Interviewer: The target is a glyoxalase/fosfomycin resistance/dioxygenase domain-containing protein from Pseudomonadota.

Target sequence: MTFGRGPRVVPALLARDLSETAAFYGRLGFSIEWPDGDRRPAHRLRVERDGIALFFFDEPIGTATDPALSGTIYAFPESVDALAEEWRDKVAFLWGPELMPYGLYEFGIADPNGYCLAFAERRSSL

Starting minibinder: MLTLAELYERAFDRAKEISREAKEKGYKFRSLFFVERDDDLYLFLAFEDGDGEKIEVERLFPRN

Co-folded model of the target and the binder:
């Protein structure tokens, strides 16, 4: 099996509660993979949808003990409107969908850890 | 051939080892991420030493 067309960056992010995180992304249609298999307690979680993949872990690395990311994780689905319609009753949007000054039509959400995800498409036909 | 789960398990265990060693040297953690490419998994770590200089570590975990 290949990882698809070209390399895929997979952010590795601290999660406060892996079961809660898995439930959130699962409800949004992400596939859920547990690198620990059937072993418990599980400490690693990978989620994937539409070419975006994220890796979560609950064992601290470095000095940080709480989730933190100053930036936004961007994904580019086939249709922002279709995805927004699918998710409208499942998660609150932080913004959008709307056309941004920088040419992306996008909306944003927060996950249970406070990570911000944007789902965007390019409006470059102009 | 390893499964994707086995690759991530090995890669994250190695990341914990490297991070522990960096902490013993007084380095500060900066970042962790993976790259999936051509059925292989790459681990990327970055730290900051006592002078504020970036230390980058890359490890390959081949599927085959």
């Amino acid at each position: 099996m290949t990882f698809g067309r070209g390399p895929r960056v997979v952010p590795a992010l601290l999660a406060r509660d892996l079961s809660e995180t898995a439930a959130f992304y699962g409800r949004l249609g992400f596939s859920i993979e547990w690198p620990d298999g059937d072993r418990r307690p599980a400490h690693r979680l990978r989620v994937e949808r539409d070419g975006i993949a994220l890796f979560f872990f609950d064992e601290p690395i470095g000095t940080a003990t709480d989730p933190a990311l100053s930036g936004t994780i961007y994904a580019f689905p086939e249709s922002v409107d279709a995805l927004a319609e699918e998710w409208r009753d499942k998660v609150a949007f932080l913004w959008g969908p709307e056309l941004m000054p920088y040419g992306l039509y996008e909306f944003g959400i927060a996950d249970p850890n406070g990570y911000c995800l944007a789902f965007a498409e390019r409006r470059s036909s102009l | 051939m390893l499964t994707l789960a086995e690759l991530y398990e090995r890669a994250f265990d190695r990341a914990k080892e490297i991070s522990r060693e960096a902490k013993e040297k007084g380095y500060k953690f900066r970042s962790l991420f993976f790259v999936e490419r051509d059925d292989d998994l790459y681990l990327f770590l970055a730290f900051e030493d006592g002078d504020g200089e970036k230390i980058e570590v890359e490890r390959l975990f081949p599927r085959n």

Designer: All the structures and effects here are computed, from comparisons of predicted interfaces, and none is measured.

Interviewer: What does Ser19→Asp + Leu32→Ile do to the binder?

Designer: The pair is predicted to be neutral. On the binder's helix, Asp19 meets the target's Ile61 and hydrogen-bonds to the Gly62 backbone. On its strand, Ile32 keeps the target's Ala12 but loses Phe57. Gain and loss may cancel, and the starting design remains the incumbent, the best so far.

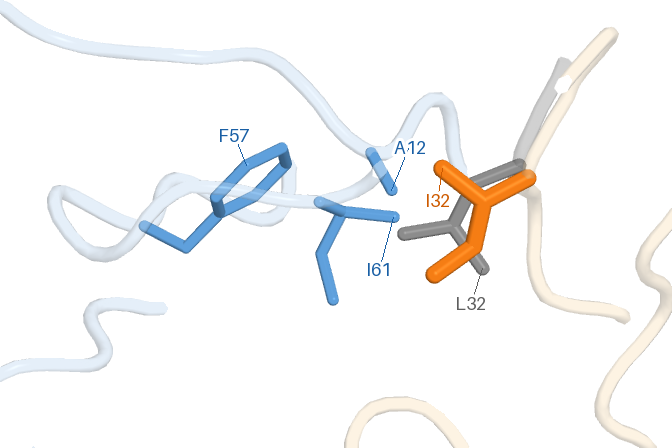
Leu32→Ile is shown near the target's Ala12, Phe57 and Ile61, with the old side chain gray, the new one orange and target residues blue. Each close-up shows one of several predicted models, with close polar atoms joined by dashes; the text follows the consensus of the predictions, so the two can differ.

Interviewer: And Phe33→Trp, on the same strand?

Designer: It is predicted to be neutral and is not kept. Either ring only grazes the target strand from Val9 to Ala12, so the larger one adds little contact.

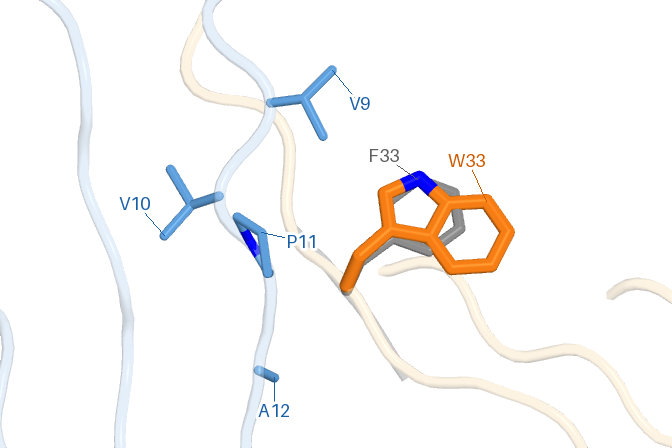
Phe33→Trp is shown with the target's Val9, Val10, Pro11 and Ala12.

Interviewer: How does Phe33→Val + Glu36→Val fare?

Designer: This step is predicted to be strongly deleterious, and the binder can no longer be placed reliably. Its Glu36 forms salt bridges with the target's Arg8 and Arg46, which valine cannot do. That is the likelier cause, although both residues change together.

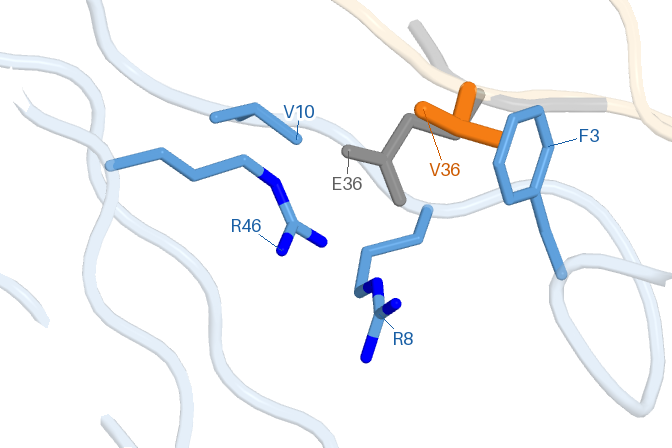
Glu36→Val, laid onto the earlier design's pose, is shown with the target's Phe3, Arg8, Val10 and Arg46.

Interviewer: What about Glu9→Met, in the helix?

Designer: The change is predicted to be beneficial, giving a new incumbent. Glu9 has a salt bridge to the target's Arg39 and a backbone hydrogen bond to Arg44. Methionine gives these up and lies against Pro35, Asp36 and Arg44. An uncharged side chain may sit more comfortably beside the acidic Asp36.

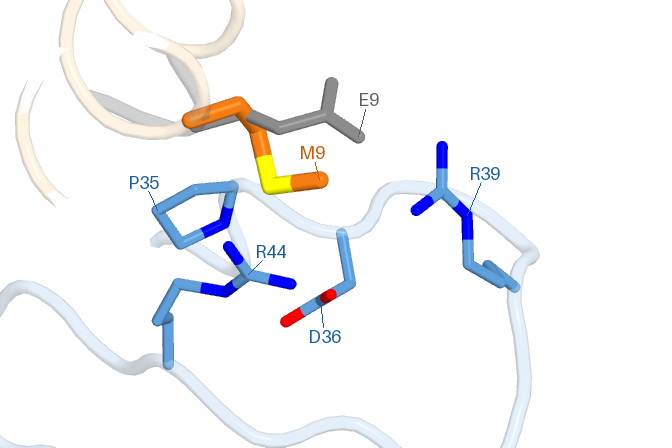
Glu9→Met is shown among the target's Pro35, Asp36, Arg39 and Arg44.

Interviewer: What follows from Ala5→Tyr + Glu36→Leu?

Designer: A strongly deleterious effect is predicted, with no dependable binding arrangement. Tyrosine might crowd the target's Pro35, where the small Ala5 rests, while leucine removes the charge facing Arg8 and Arg46. Either could be responsible.

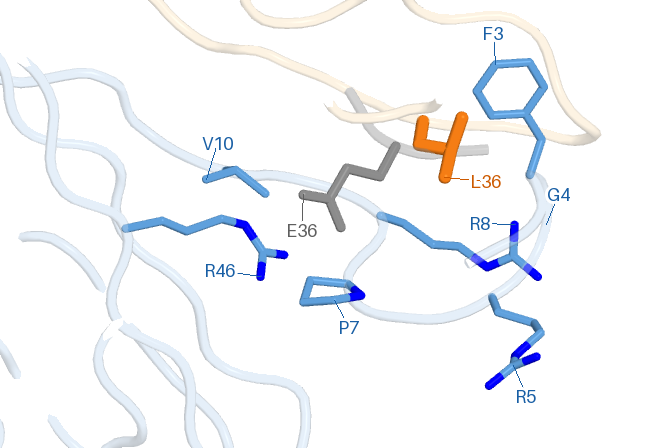
Glu36→Leu is shown with nearby target residues, including Phe3, Arg8, Val10 and Arg46.

Interviewer: And Tyr8→Arg + Val35→Leu?

Designer: That is predicted to be strongly deleterious, leaving the binder's position uncertain. Its Tyr8 nestles against the target's Pro35, Arg46 and Phe55, and its Val35 touches Val9. Arginine would replace a flat ring with a positive charge beside Arg46, a plausible problem, though the leucine may contribute.

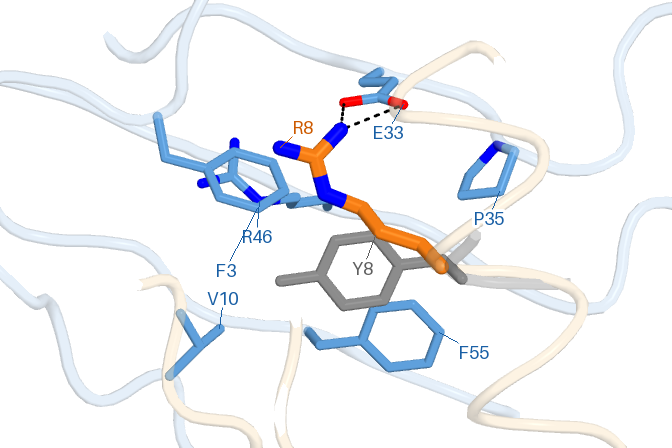
Tyr8→Arg is shown with nearby target residues, including Pro35, Arg46 and Phe55.

Interviewer: What happens with Ala5→Ser + Phe33→Trp?

Designer: Together they are predicted to be beneficial, and both join Met9 in the incumbent. Ser5 stays against the target's Pro35 and adds a hydrogen bond to its Glu33, while the binder's Trp33 still only skims the surface. Tryptophan alone was neutral earlier, which hints at serine, but serine is not tested alone.

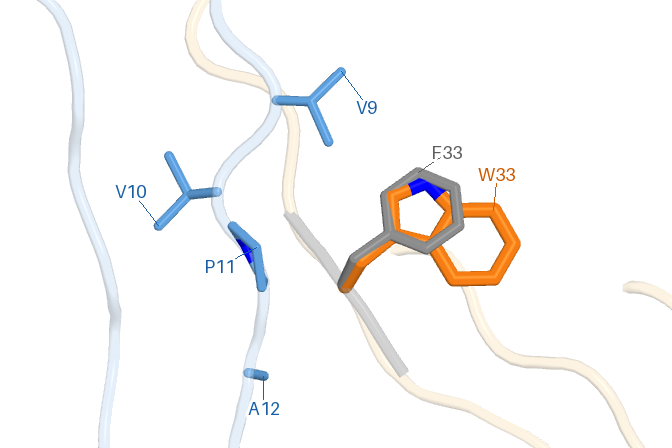
Phe33→Trp is shown beside the target strand from Val9 to Ala12.

Interviewer: How about Met9→Trp?

Designer: The predicted effect is neutral, so methionine stays. Tryptophan covers the same target residues, reaches Arg39 and makes a backbone hydrogen bond to Arg44, but the binder's Ser5 loses contact with Pro35. There seems to be room for bulk, with no net reward.

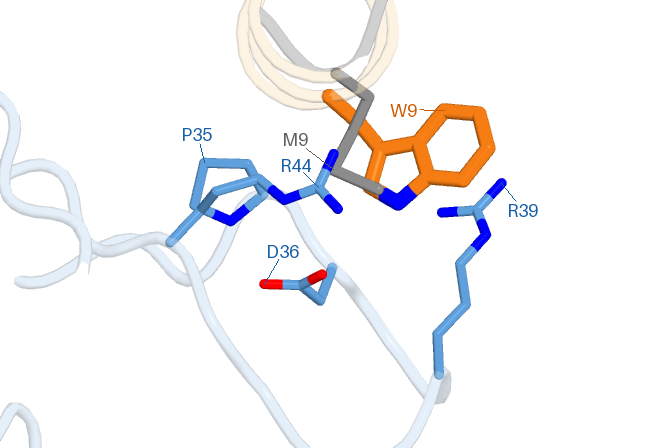
Met9→Trp is shown with the target's Pro35, Asp36, Arg39 and Arg44.

Interviewer: What does Ser5→Gly + Asp13→Glu do?

Designer: It is predicted to be neutral, and the incumbent stands. The longer acid at binder position 13 preserves the salt bridge to the target's Arg44. Glycine loses the hydrogen bond to Glu33 and most contact with Pro35, so that bond appears dispensable, at least in this pairing.

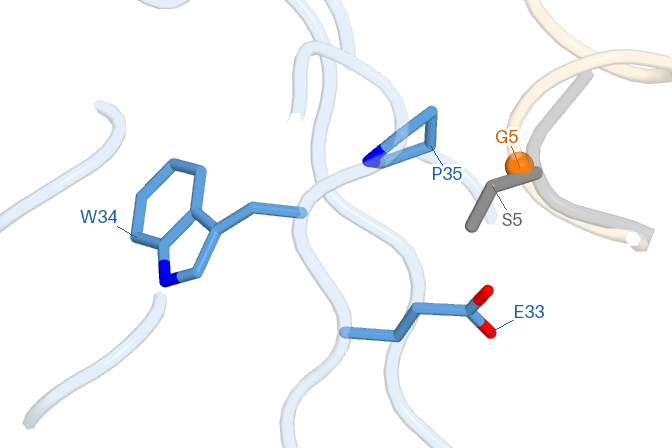
Ser5→Gly is shown near the target's Glu33, Trp34 and Pro35.

Interviewer: And Glu36→Ala by itself?

Designer: It is predicted to be strongly deleterious, and no trustworthy complex emerges. This step isolates the binder's Glu36. Alanine could still make the backbone hydrogen bond to the target's Arg8, so the loss points to the side chain, which bridges Arg8 and Arg46 and touches Val10. Valine and leucine, in the earlier pairs, lack that charge too.

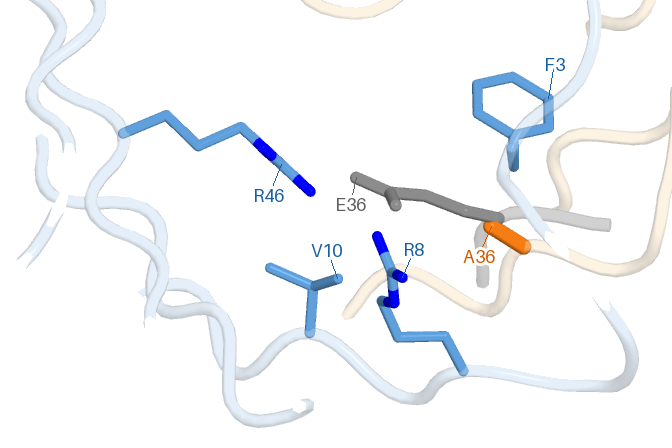
Glu36→Ala is shown with the target's Phe3, Arg8, Val10 and Arg46.

Interviewer: What comes of Ser5→Gly + Tyr8→Phe?

Designer: The combination is predicted to be strongly deleterious. Gly5 again has little contact with the target's Pro35, while Phe8 keeps Pro35, Arg46 and Phe55 and adds Val10. Because glycine was tolerated alongside Glu13, suspicion falls on the missing tyrosine hydroxyl, but the contacts do not explain so large a drop.

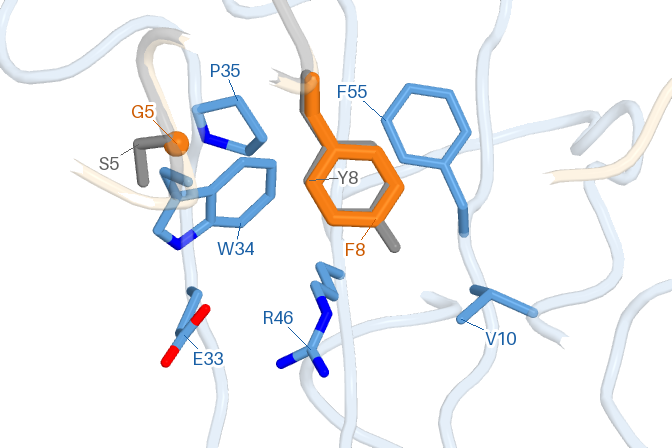
Tyr8→Phe + Ser5→Gly is shown with target residues including Val10, Glu33, Pro35, Arg46 and Phe55.

Interviewer: What about Met9→His?

Designer: This one is predicted to be neutral and is left behind. Histidine hydrogen-bonds to the target's Asp36, Arg39 and Arg44, and the binder's Glu6 gains a salt bridge to Arg39. Polar groups already bond well with water, which may be why the extra bonds bring no advantage.

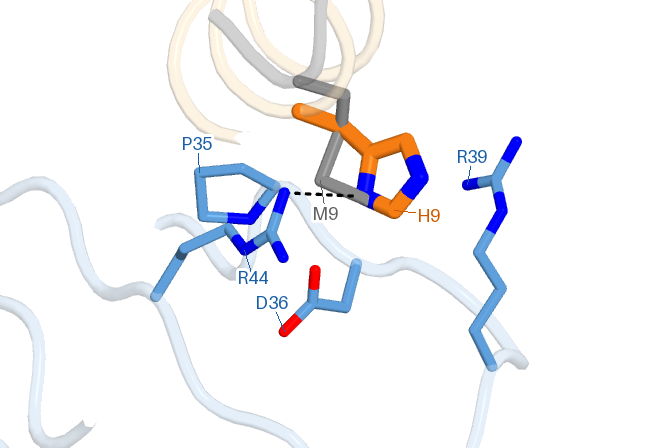
Met9→His is shown with the target's Pro35, Asp36, Arg39 and Arg44.

Interviewer: And Met9→Asn + Ser19→Ala?

Designer: These changes are predicted to be beneficial, and both enter the incumbent. Asn9's short amide hydrogen-bonds to the target's Pro35 backbone and to Arg44. Further along the helix, Ala19 settles against Ile61, which serine only brushes. The binder's Lys23 now meets Gly62 and Thr63, and its Phe29 trades Gly62 contact for a backbone hydrogen bond to Thr63. Either change, or both, could supply the gain.

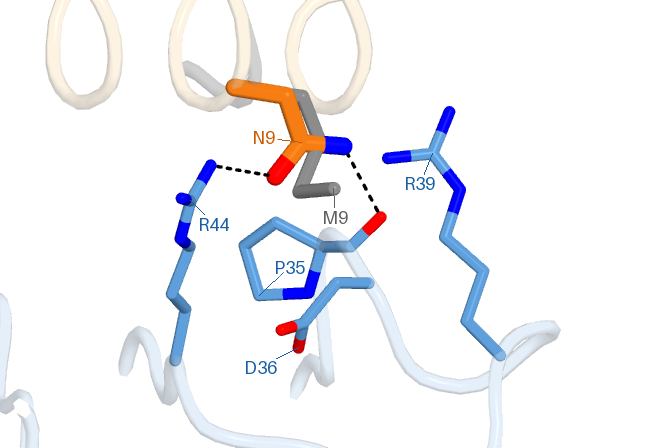
Met9→Asn is shown among the target's Pro35, Asp36, Arg39 and Arg44.

Interviewer: How does Phe29→Pro + Leu32→Ile turn out?

Designer: A large deleterious effect is predicted. Phe29 lies against the target's Ile61 and Ala64 and bonds to Thr63, whereas proline, lacking the aromatic ring and a backbone NH, touches only Gly62. Ile32 keeps its backbone bond to Ala12 but exchanges Phe57 for Ile61. Isoleucine was tolerated in the first step, so proline is the stronger suspect.

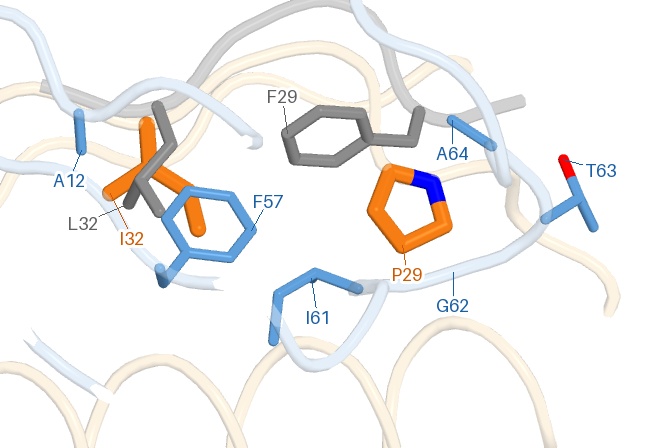
Leu32→Ile + Phe29→Pro is shown with the target's Ala12, Phe57 and the loop from Ile61 to Ala64.

Interviewer: What about Asn9→Gln + Phe34→Tyr?

Designer: They are predicted to be strongly deleterious. The longer Gln9 keeps its bond to the target's Pro35 backbone but moves its other side-chain bond from Arg44 to Arg39. Tyr34 retains the backbone bond to Val10 and the contacts with Ala12 and Phe55. Position 9 accepts varied residues, so a hydroxyl in the nonpolar patch at binder position 34 may be the cost, though the contacts do not settle it.

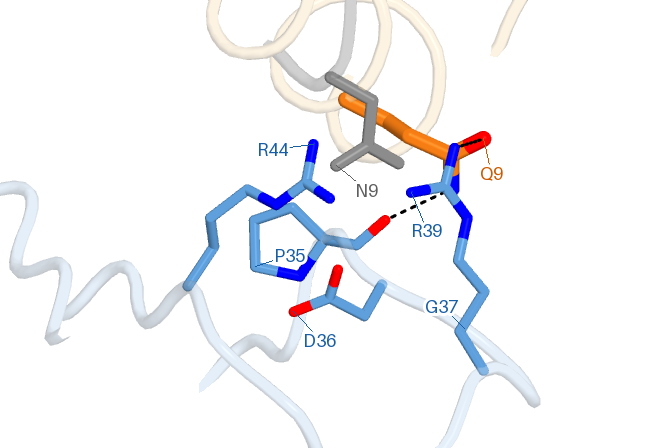
Asn9→Gln is shown with the target's Pro35, Asp36, Gly37, Arg39 and Arg44.

Interviewer: And Leu32→His + Glu36→Met?

Designer: Here the prediction is strongly deleterious, with no credible placement of the binder. Histidine would bring a polar ring to the target's nonpolar Ala12 and Phe57, and methionine cannot form salt bridges with Arg8 and Arg46. Losing Glu36 was enough by itself before, so this says little about histidine.

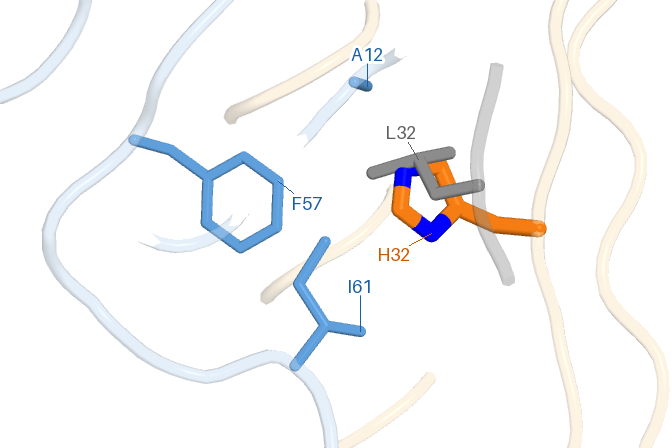
Leu32→His is shown near the target's Ala12, Phe57 and Ile61.

Interviewer: What does Phe12→Ile + Ala19→Ser do?

Designer: It is predicted to be deleterious, though less severely. The binder's Phe12 spans the target's Arg44, Phe55, Phe57 and Ile61, and the smaller isoleucine misses Phe57. Ser19 loosens the contact with Ile61, and the binder's Lys23 loses Gly62 and Thr63. Both changes plausibly thin the interface, and neither is kept.

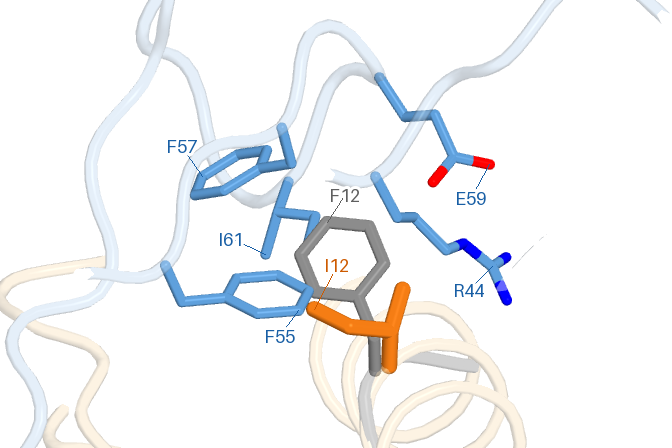
Phe12→Ile is shown with the target's Arg44, Phe55, Phe57, Glu59 and Ile61.

Interviewer: And Asp13→Glu + Lys23→Glu?

Designer: The step is predicted to be neutral, leaving the incumbent in place. Glu13 maintains the salt bridge to the target's Arg44. Glu23 still touches Gly62 and bonds to the Thr63 backbone, while the binder's Asn9 and Phe29 lose backbone bonds to Arg44 and Thr63, respectively. Position 23 appears to tolerate either charge.

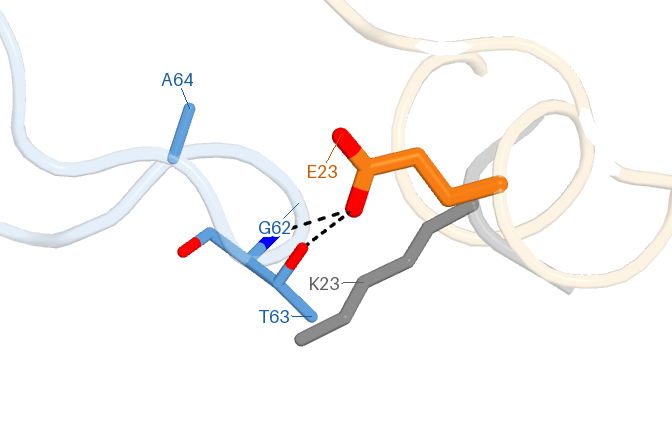
Lys23→Glu is shown beside the target's Gly62, Thr63 and Ala64.

Interviewer: Which design comes out best overall?

Designer: The one carrying Ala5→Ser + Glu9→Asn + Ser19→Ala + Phe33→Trp. It is predicted to be far better than the start, with a confidently modelled interface.

Final sequence: MLTLSELYNRAFDRAKEIAREAKEKGYKFRSLWFVERDDDLYLFLAFEDGDGEKIEVERLFPRN

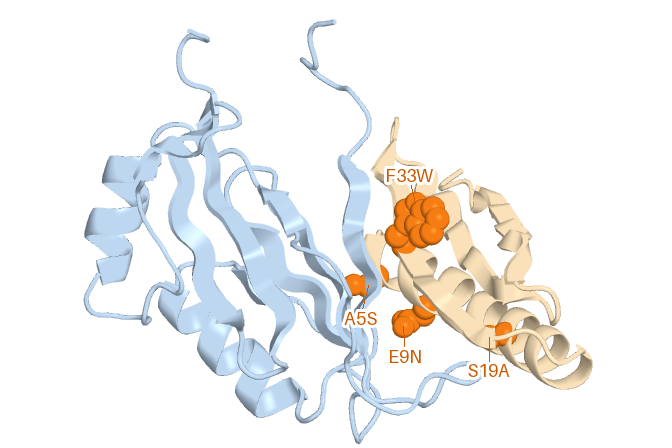
The whole final complex is shown with the target pale blue, the binder pale orange and the side chains that differ from the start as orange spheres.

Interviewer: What does this target want from a binder?

Designer: The predictions favor a strand that pairs with the target's own, through backbone bonds from the binder's Leu32, Phe34 and Glu36 to Ala12, Val10 and Arg8. The clearest side-chain preference is glutamate at position 36, facing the target's Arg8 and Arg46.

They also favor keeping the binder's Tyr8, Phe12, Leu32 and Phe34 over the surface around the target's Phe55 and Phe57, and its Phe29 against the Ile61 loop, although that evidence comes from paired changes. Along the helix, the preferred pattern is a small residue at 5, an uncharged one at 9, an acid at 13 for the target's Arg44, and alanine at 19 against Ile61. Binder positions 23 and 33 look more forgiving.

Above all, the predictions argue against a nonpolar residue at 36. With less certainty, they discourage proline at 29, a smaller side chain at 12, and even apparently mild aromatic swaps, such as removing the hydroxyl from Tyr8 or adding one to Phe34.